Mutating a helical minibinder against a MoaD/ThiS family protein

The target, a MoaD/ThiS family protein from candidate division MSBL1: MEKIEFKLSQPLKMKYGREKVNVQIPDGGKLRRGLEELGREIGETFVVKGKIDGPWKNHINLVVNGEPVHRSEINNYVLKDGDTVHILIPFGGG

The starting binder, 83 residues long: MSEEEEEEREEEERLIRMIKEGERRFSRLESSGEFIDPDFLERLKKIARKAIKFVVKNDSDEEELEFLWELYFRIQDKLRELQ

This is the structural model for those sequences.
């Protein structure tokens, strides 16, 4: 199992009252799986049928350990134990 | 703050200044329809990527991280268009 830390930007922080959320995924797990586990942990939908979906679908920007990652890559980007994933929602800056 | 932490915040600030100047130039060139040198865009993309690493490491303003993320992919999209 790999431990992944998600850092939530302002709209999610305000909605769920949490800035950081830790989840566990299988070894070799992809970013998609991390987002699925995050959604289960906080009660939100980020992924449907293997794709970014739900109320935030057109607004989620991802950074993994300082690497900007496009939302279309969630099935390709492999997470490692100890990775930190920033979830950014551009409208949170308003 | 340690000497190393201070140096990293100073480097972040320097990179952010360079990025904002580069972004203004990129925007001017786009709006004017002038030729945009791919080498300029490649350099700006590298600076943006480096800035993202410092912003994450220094746990800086999330609004800056959001700006840098969008700029990075905006530059990448433009480079693909030119090639």
């Amino acid at each position: 199992m790999e431990k992944i830390e998600f850092k939530l930007s302002q709209p999610l922080k305000m909605k769920y009252g949490r800035e950081k959320v830790n989840v566990q995924i299988p070894d070799g797990g992809k970013l998609r799986r991390g987002l699925e586990e995050l959604g289960r942990e906080i009660g939100e939908t980020f992924v449907v049928k293997g794709k970014i979906d739900g109320p935030w679908k057109n607004h989620i920007n991802l950074v993994v350990n300082g690497e900007p990652v496009h939302r279309s890559e969630i099935n390709n980007y492999v997470l490692k134990d100890g990775d930190t994933v920033h979830i950014l929602i551009p409208f949170g800056g308003g | 703050m340690s000497e190393e932490e201070e140096e990293e915040r100073e480097e972040e600030e320097r990179l952010i200044r360079m990025i904002k100047e580069g972004e203004r130039r990129f925007s001017r060139l786009e709006s004017s329809g002038e030729f945009i040198d791919p080498d300029f865009l490649e350099r700006l993309k590298k600076i943006a990527r480096k800035a993202i690493k410092f912003v994450v490491k220094n746990d800086s303003d999330e609004e800056e991280l959001e700006f840098l993320w969008e700029l990075y992919f905006r530059i990448q999209d433009k480079l693909r268009e030119l090639q």

The target's site comprises strand residues Asn61, Val63, His86 and Leu88, a loop from Asn65 to His70, and the adjoining Arg71 and Ser72. Ser9, Gln10, Lys13, Ile89 and Pro90 complete it. The binder faces this surface with helix 2 (including positions 49 to 56) and helix 3 (including 62 to 80). Mutations always refer to the binder, and the baseline is the best design so far. All structures and outcomes here are computed rather than measured.

1. Lys53Phe replaces a lysine resting on target Gly66, and Gln76Arg replaces a glutamine with no steady contact. The pair is predicted to be severely damaging. No reliable binding pose emerges, leaving the cause open.

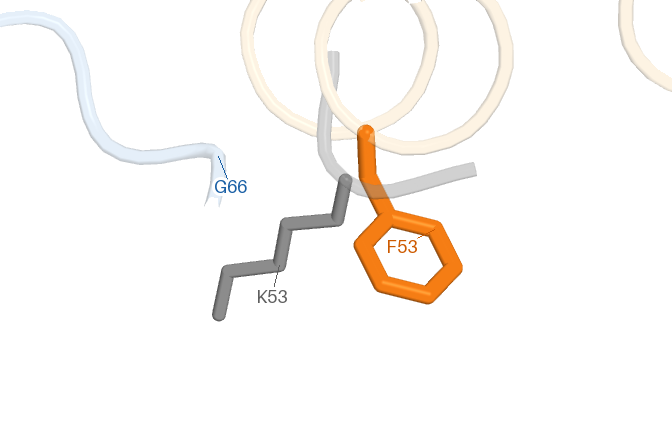
Lys53Phe beside target Gly66, with the old side chain gray, the new one orange and the target blue. Only one of the repeated predictions is pictured each time, with dashes for its possible hydrogen bonds; some don't hold up in repeat predictions, and the text doesn't count them.

2. Ile52Val, Trp69Ala and Phe73Val shrink three residues around target Pro68. Ile52 also touches target Gly66, Trp69 meets Asn61, His70 and the Leu62 backbone, and Phe73 meets Val69 and His70. The design far outperforms the start in silico and becomes the baseline. Val52 adds target Val63, Ala69 keeps Asn61, and Val73 keeps His70. Binder Arg49, Glu66 and Gln76 gain packing, suggesting that less central bulk lets the helices settle closer.

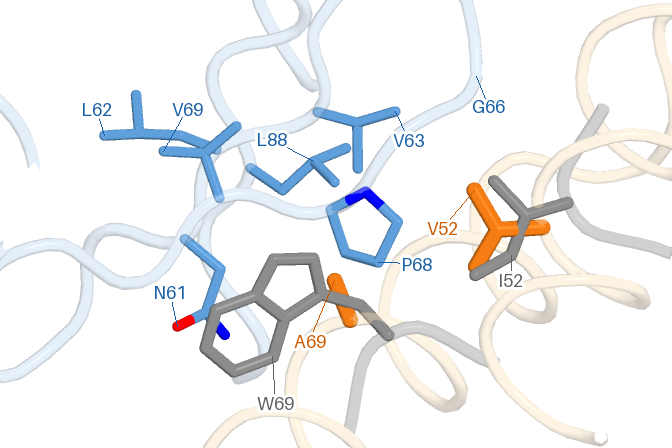
Trp69Ala and Ile52Val near target Asn61, Val63 and Pro68.

3. Val56Ala trims a contact with target Gly66, while Leu65Ile reshapes one with His86 and Leu88. In silico, the design underperforms badly. Ala56 only grazes the target, and Ile65 loses His86. Both probably loosen the fit over one small patch.

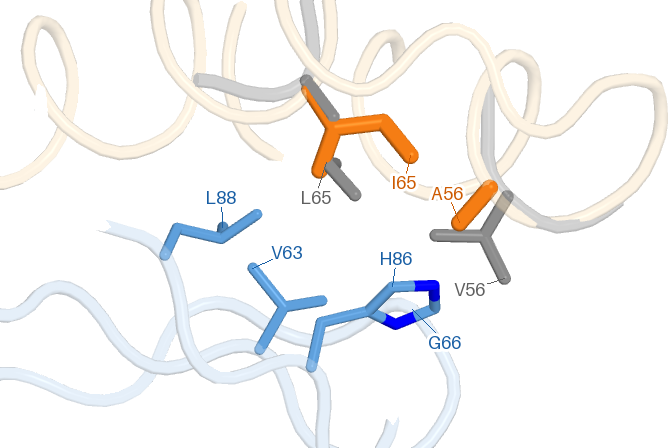
Leu65Ile and Val56Ala with target Gly66, His86 and Leu88.

4. Glu62Ala alters the partner of target Ser9 and the Gln10 backbone; Ala69Glu and Glu70Arg alter residues that respectively touch and hydrogen-bond to target Asn61. The combination is predicted to be highly damaging and yields no dependable pose. Lost hydrogen bonds and a buried charge at binder position 69 are plausible causes.

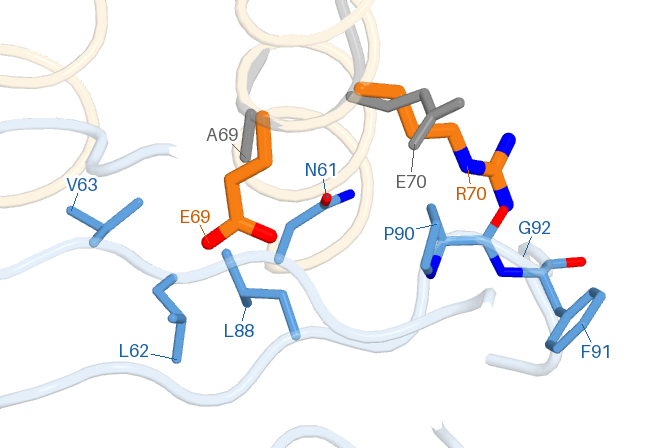
Ala69Glu and Glu70Arg laid onto the baseline pose, near target Asn61, Leu88 and Pro90.

5. Lys53Asn replaces a residue salt-bridged to target Glu67, Glu62Leu the partner of Ser9 and Gln10, and Val73Phe a contact with His70. This design greatly underperforms in silico. Phe73 spreads across the target loop, but Asn53 and Leu62 make little contact, and binder Arg49, Ala69 and Gln76 lose packing. The ring's gains apparently cannot offset these losses.

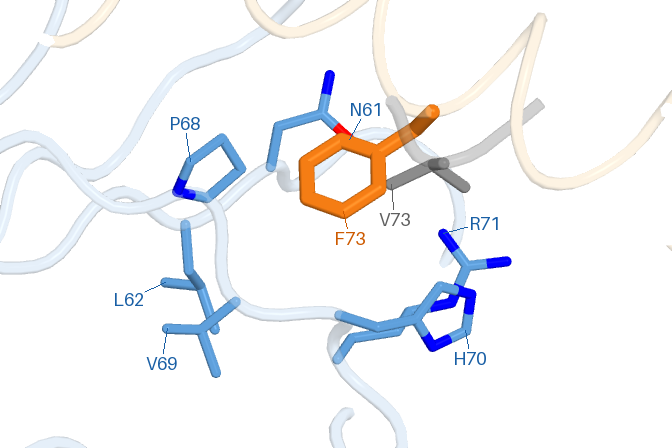
Val73Phe among target Asn61, Pro68, Val69 and His70.

6. Arg49Leu and Tyr72Val change two neighbours of target Pro68, the arginine also pairing with Glu67; Gln76Ser shortens a contact with His70. The set is predicted to be damaging. Leu49 and Val72 still reach the proline, but the salt bridge goes and Ser76 disengages, so the shorter side chains probably cover the loop less well.

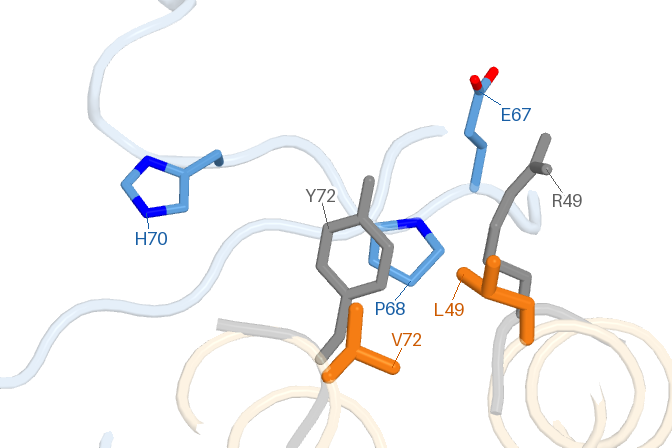
Arg49Leu and Tyr72Val with target Glu67, Pro68 and His70.

7. Glu70Asn neutralizes a hydrogen-bond partner of target Asn61, and Val73Thr adds a hydroxyl to a residue lying against His70. Predicted to be advantageous, both enter the baseline. Asn70 and Thr73 each hydrogen-bond to target Asn61, while binder Tyr72 gains target His70 and binder Asp77 pairs with Arg71. Threonine likely suits this spot by adding a polar bond while keeping valine's shape and histidine contact.

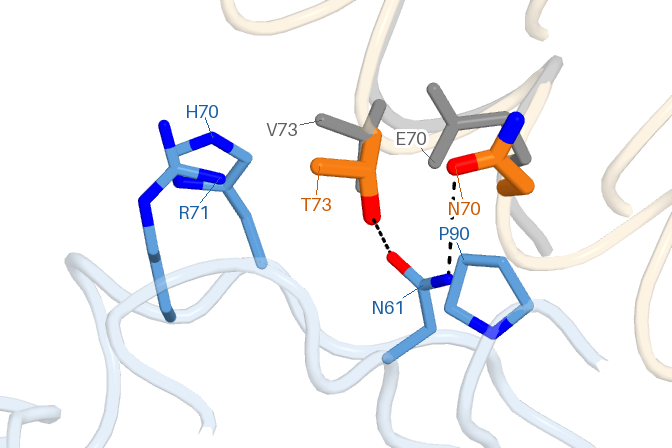
Val73Thr and Glu70Asn beside target Asn61 and His70.

8. Lys20Arg changes a helix 1 residue without steady contact, and Asp77Ser changes one bonded to target His70 and Arg71. The pair is predicted to be tolerated, and the baseline stays. Ser77 keeps the histidine hydrogen bond, suggesting that the lost salt bridge is dispensable.

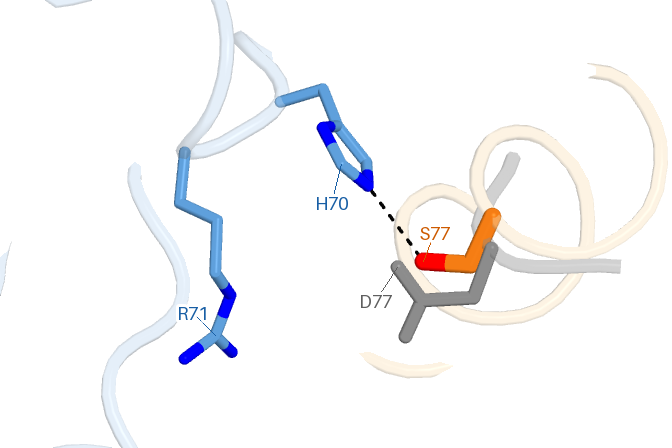
Asp77Ser with target His70 and Arg71.

9. Glu63Ser alters a residue grazing target Phe91, Ala69Thr one just reaching Asn61, Val63 and Leu88, and Gln76His one against His70. The design underperforms in silico. Ser63 and His76 keep those contacts and Thr69 packs more fully, but binder Asn70 loses its hydrogen bond and Glu66 leaves target Ile89 and Pro90. Filling the gap may displace the neighbours.

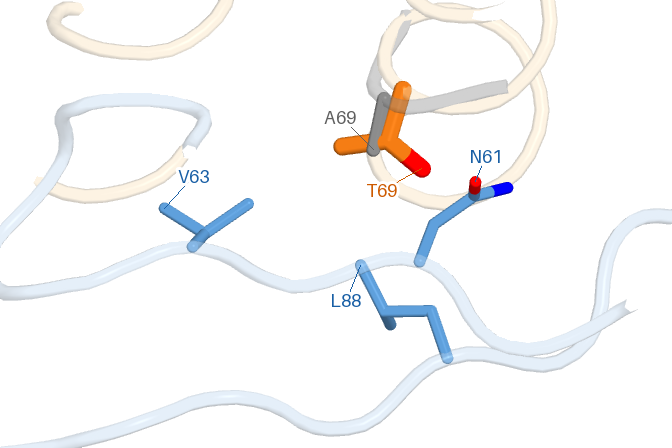
Ala69Thr facing target Asn61, Val63 and Leu88.

10. Ile47Asp, at a helix 2 position without steady contact, joins Asp77Ser, at the partner of target His70 and Arg71, and Arg80Glu, at a residue brushing His70 and Ser72. All three together are predicted to be tolerated, without replacing the baseline. Ser77 retains only its histidine bond, and Glu80 hydrogen-bonds to target Ser72. This edge seems to accept varied polar contacts.

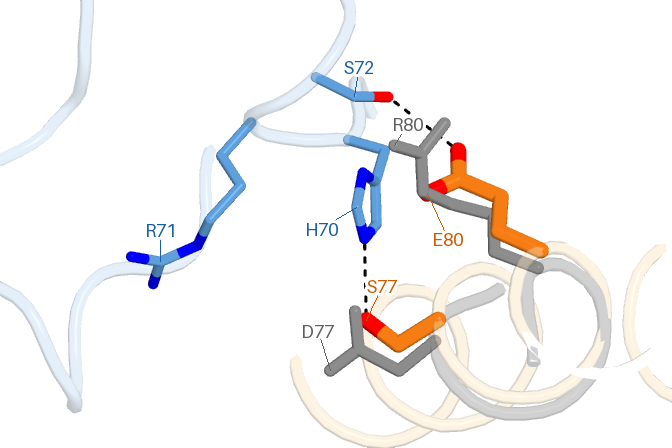
Asp77Ser and Arg80Glu near target His70, Arg71 and Ser72.

11. Arg49Ile replaces the partner of target Glu67 and Pro68, Lys53Phe a faint contact with Gly66 and Glu67, and Leu65Glu the residue covering His86 and Leu88. The result is predicted to be severely damaging, with no credible pose. A carboxylate against the target's nonpolar Leu88 is a likely cause, though it is not tested alone.

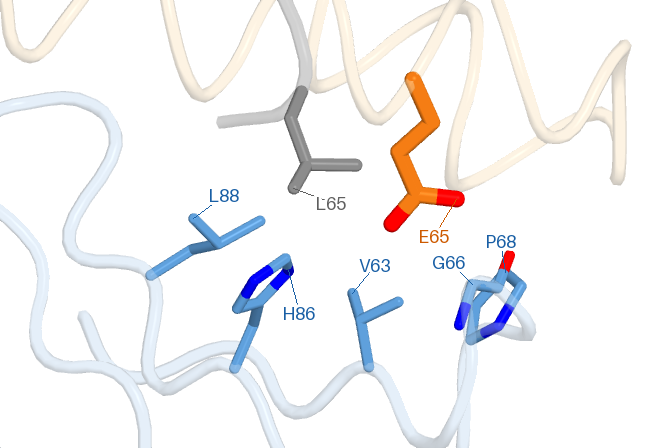
Leu65Glu with target Val63, His86 and Leu88.

12. Glu62Asp shortens a residue that now pairs with target Lys13 besides meeting Ser9 and Gln10; Asp77Trp enlarges the partner of His70 and Arg71. The design underperforms by a wide margin in silico. Both residues keep their other partners but lose their salt bridges, and binder Asn70 loses its hydrogen bond. Since the Arg71 bridge seems dispensable, the shorter acid or the tryptophan's bulk is more likely responsible.

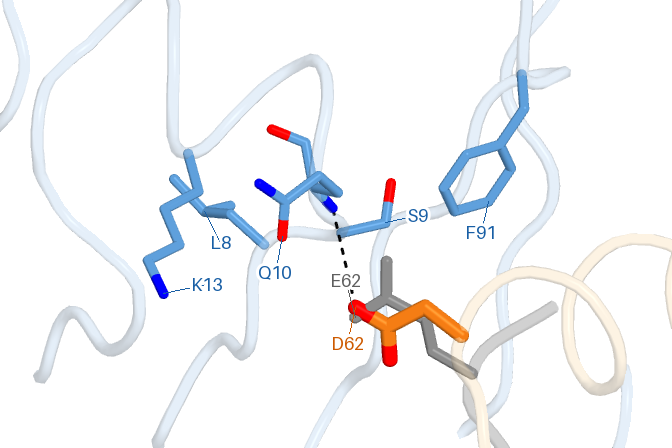
Glu62Asp beside target Ser9, Gln10 and Lys13.

13. Leu65Ile and Glu66Tyr alter residues covering target His86 and Leu88 to Pro90, while Tyr72Ser removes a ring spanning Pro68 to His70. The trio is predicted to be strongly damaging. Tyr66 keeps the glutamate's partners, but Ile65 again misses target His86, and the new serine touches only Pro68. Thinner packing at both patches may explain the decline.

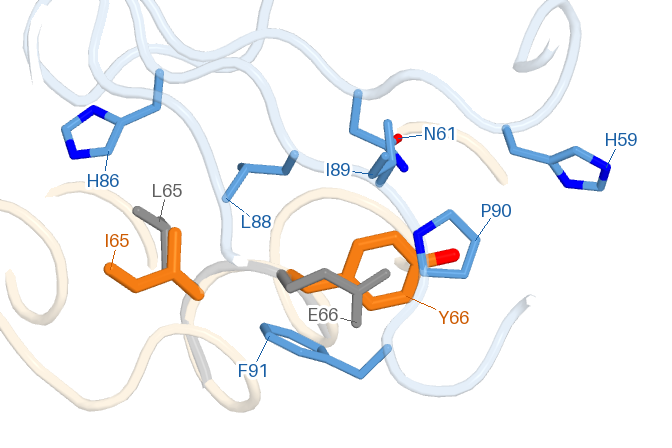
Glu66Tyr and Leu65Ile with target His86, Leu88 and Pro90.

14. Val52Trp enlarges a residue against target Val63 and Pro68, and Tyr72Glu puts a charge in place of the ring over Pro68 to His70. This design underperforms heavily in silico, and its pose is uncertain. Crowding by tryptophan and loss of aromatic packing could each contribute.

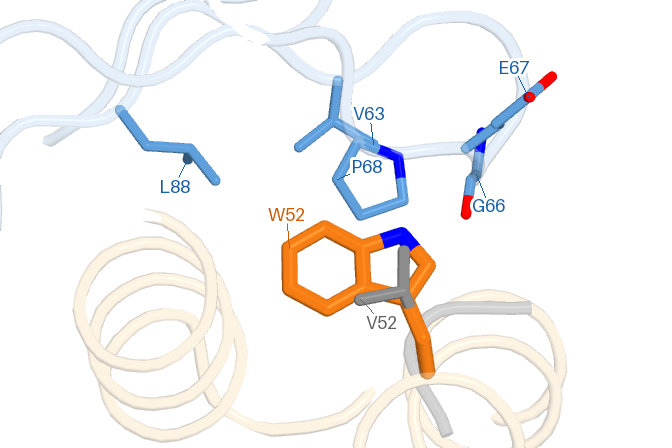
Val52Trp near target Val63, Gly66 and Pro68.

15. Lys53Phe replaces a light contact with target Gly66 and Glu67, Glu66Val an acid lying on Leu88, Ile89 and Pro90, and Asp77Ser the partner of His70 and Arg71. The design outperforms the baseline in silico and takes its place. Val66 rests on target Leu88 and Pro90, Phe53 only skims Gly66, Ser77 keeps His70, and binder Asn70 adds packing with Asn61. Valine plausibly suits the nonpolar patch better than a charge does, although its effect is not isolated.

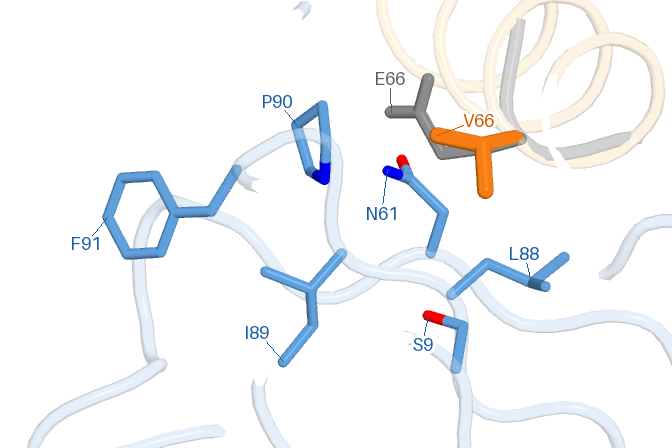
Glu66Val against target Leu88, Ile89 and Pro90.

16. Val56Asn, Asn70Ser and Gln76Asn change the partners of target Gly66, Asn61 and His70, respectively. Together they are predicted to be damaging. Both new asparagines keep those contacts, and Asn56 adds a hydrogen bond to target His86. However, Ser70 seems too short to bond with Asn61, and binder Thr73 slips off the target's His70.

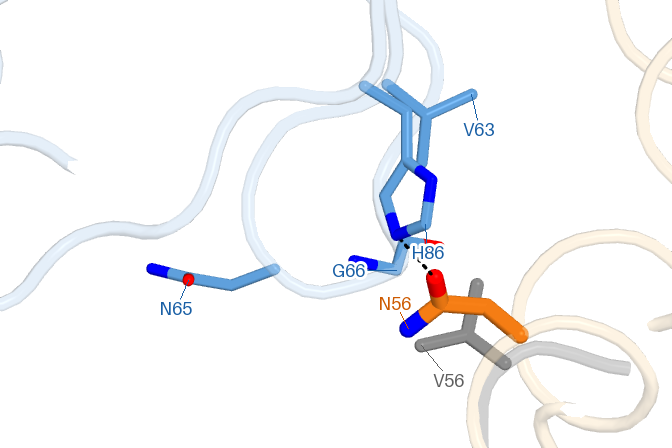
Val56Asn with target Gly66 and His86.

17. Glu62Leu removes the acid meeting target Ser9, Gln10 and Lys13; Leu65Trp enlarges the residue on His86 and Leu88; Ala69Ser adds a hydroxyl near Asn61, Val63 and Leu88. In silico the design underperforms sharply, giving no trustworthy pose. Lost polar anchoring and crowding over the strands are both plausible reasons.

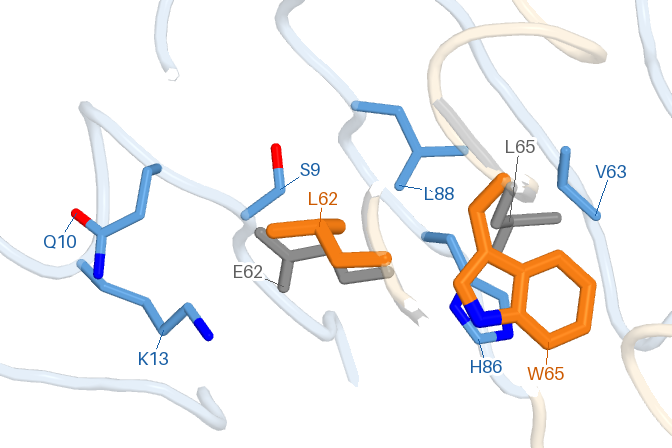
Leu65Trp and Glu62Leu laid onto the baseline pose, near target Ser9, Lys13, His86 and Leu88.

18. Arg49Met removes the charge from the partner of target Glu67 and Pro68, and Phe53Tyr modifies a ring skimming Gly66. The pair is predicted to be tolerated but is not carried forward. Tyr53 remains marginal, and Met49 keeps the proline contact, implying that this salt bridge contributes little.

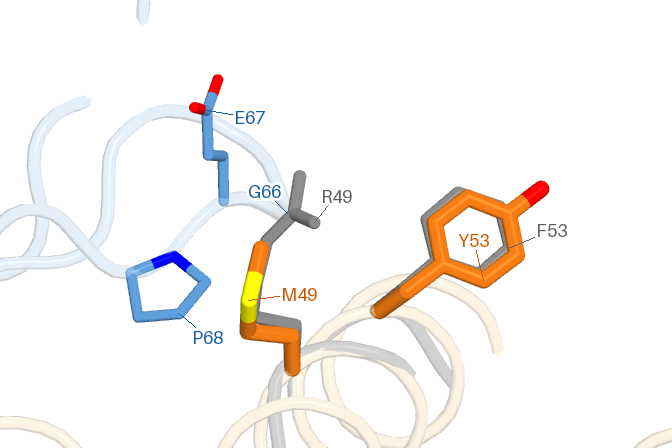
Arg49Met and Phe53Tyr along target Gly66, Glu67 and Pro68.

19. Phe53Trp enlarges the ring near target Gly66, Glu62Gln neutralizes the partner of Ser9, Gln10 and Lys13, and Leu65Met alters the contact with His86 and Leu88. The combination is predicted to be damaging. Trp53 settles onto the glycine, but Gln62 loses target Lys13 and Met65 loses His86. Those losses probably outweigh the added packing.

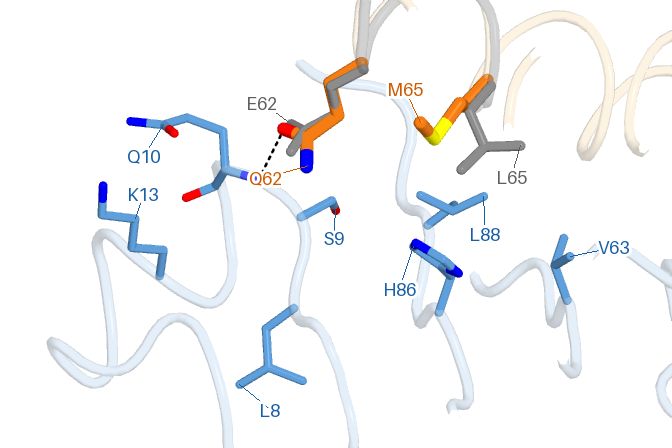
Glu62Gln and Leu65Met with target Gln10, Lys13, His86 and Leu88.

Design 15 is the best overall, far outperforming the start in silico with a confidently predicted interface. It carries Ile52Val, Lys53Phe, Glu66Val, Trp69Ala, Glu70Asn, Phe73Thr and Asp77Ser.

Its sequence: MSEEEEEEREEEERLIRMIKEGERRFSRLESSGEFIDPDFLERLKKIARKAVFFVVKNDSDEEELVFLANLYTRIQSKLRELQ

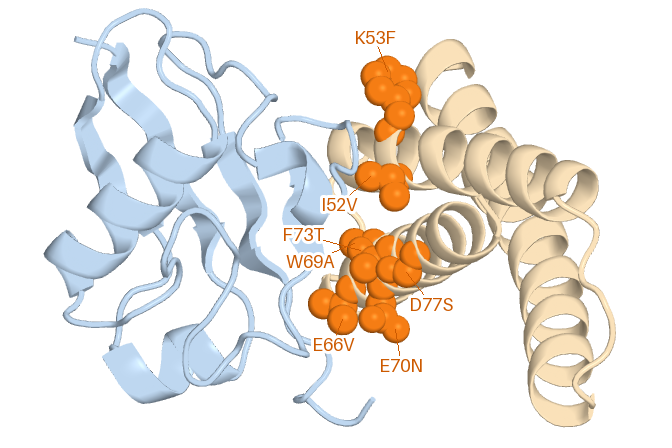
The whole final complex, with the target pale blue, the binder pale orange and side chains that differ from the start as orange spheres.

The predictions favor modest nonpolar side chains over the target's hydrophobic patches: binder Val52 on Val63 and Pro68, Val56 on Gly66, Leu65 on His86 and Leu88, and Val66 on Leu88 and Pro90. They also favor a small alanine at binder position 69 and the Tyr72 ring across the target loop.

The preferred polar contacts depend on reach. Binder Glu62 has both the length and the charge to engage target Gln10 and Lys13, while binder Asn70 and Thr73 share target Asn61, and Gln76 and Ser77 meet target His70. Salt bridges to target Glu67 and Arg71 appear optional.

Because the mutations come in groups, individual roles remain inferences. Taken together, the predictions argue against bulk at binder positions 52, 69 and 73, acids at 65 and 69, and replacing Glu62, Leu65 or Tyr72.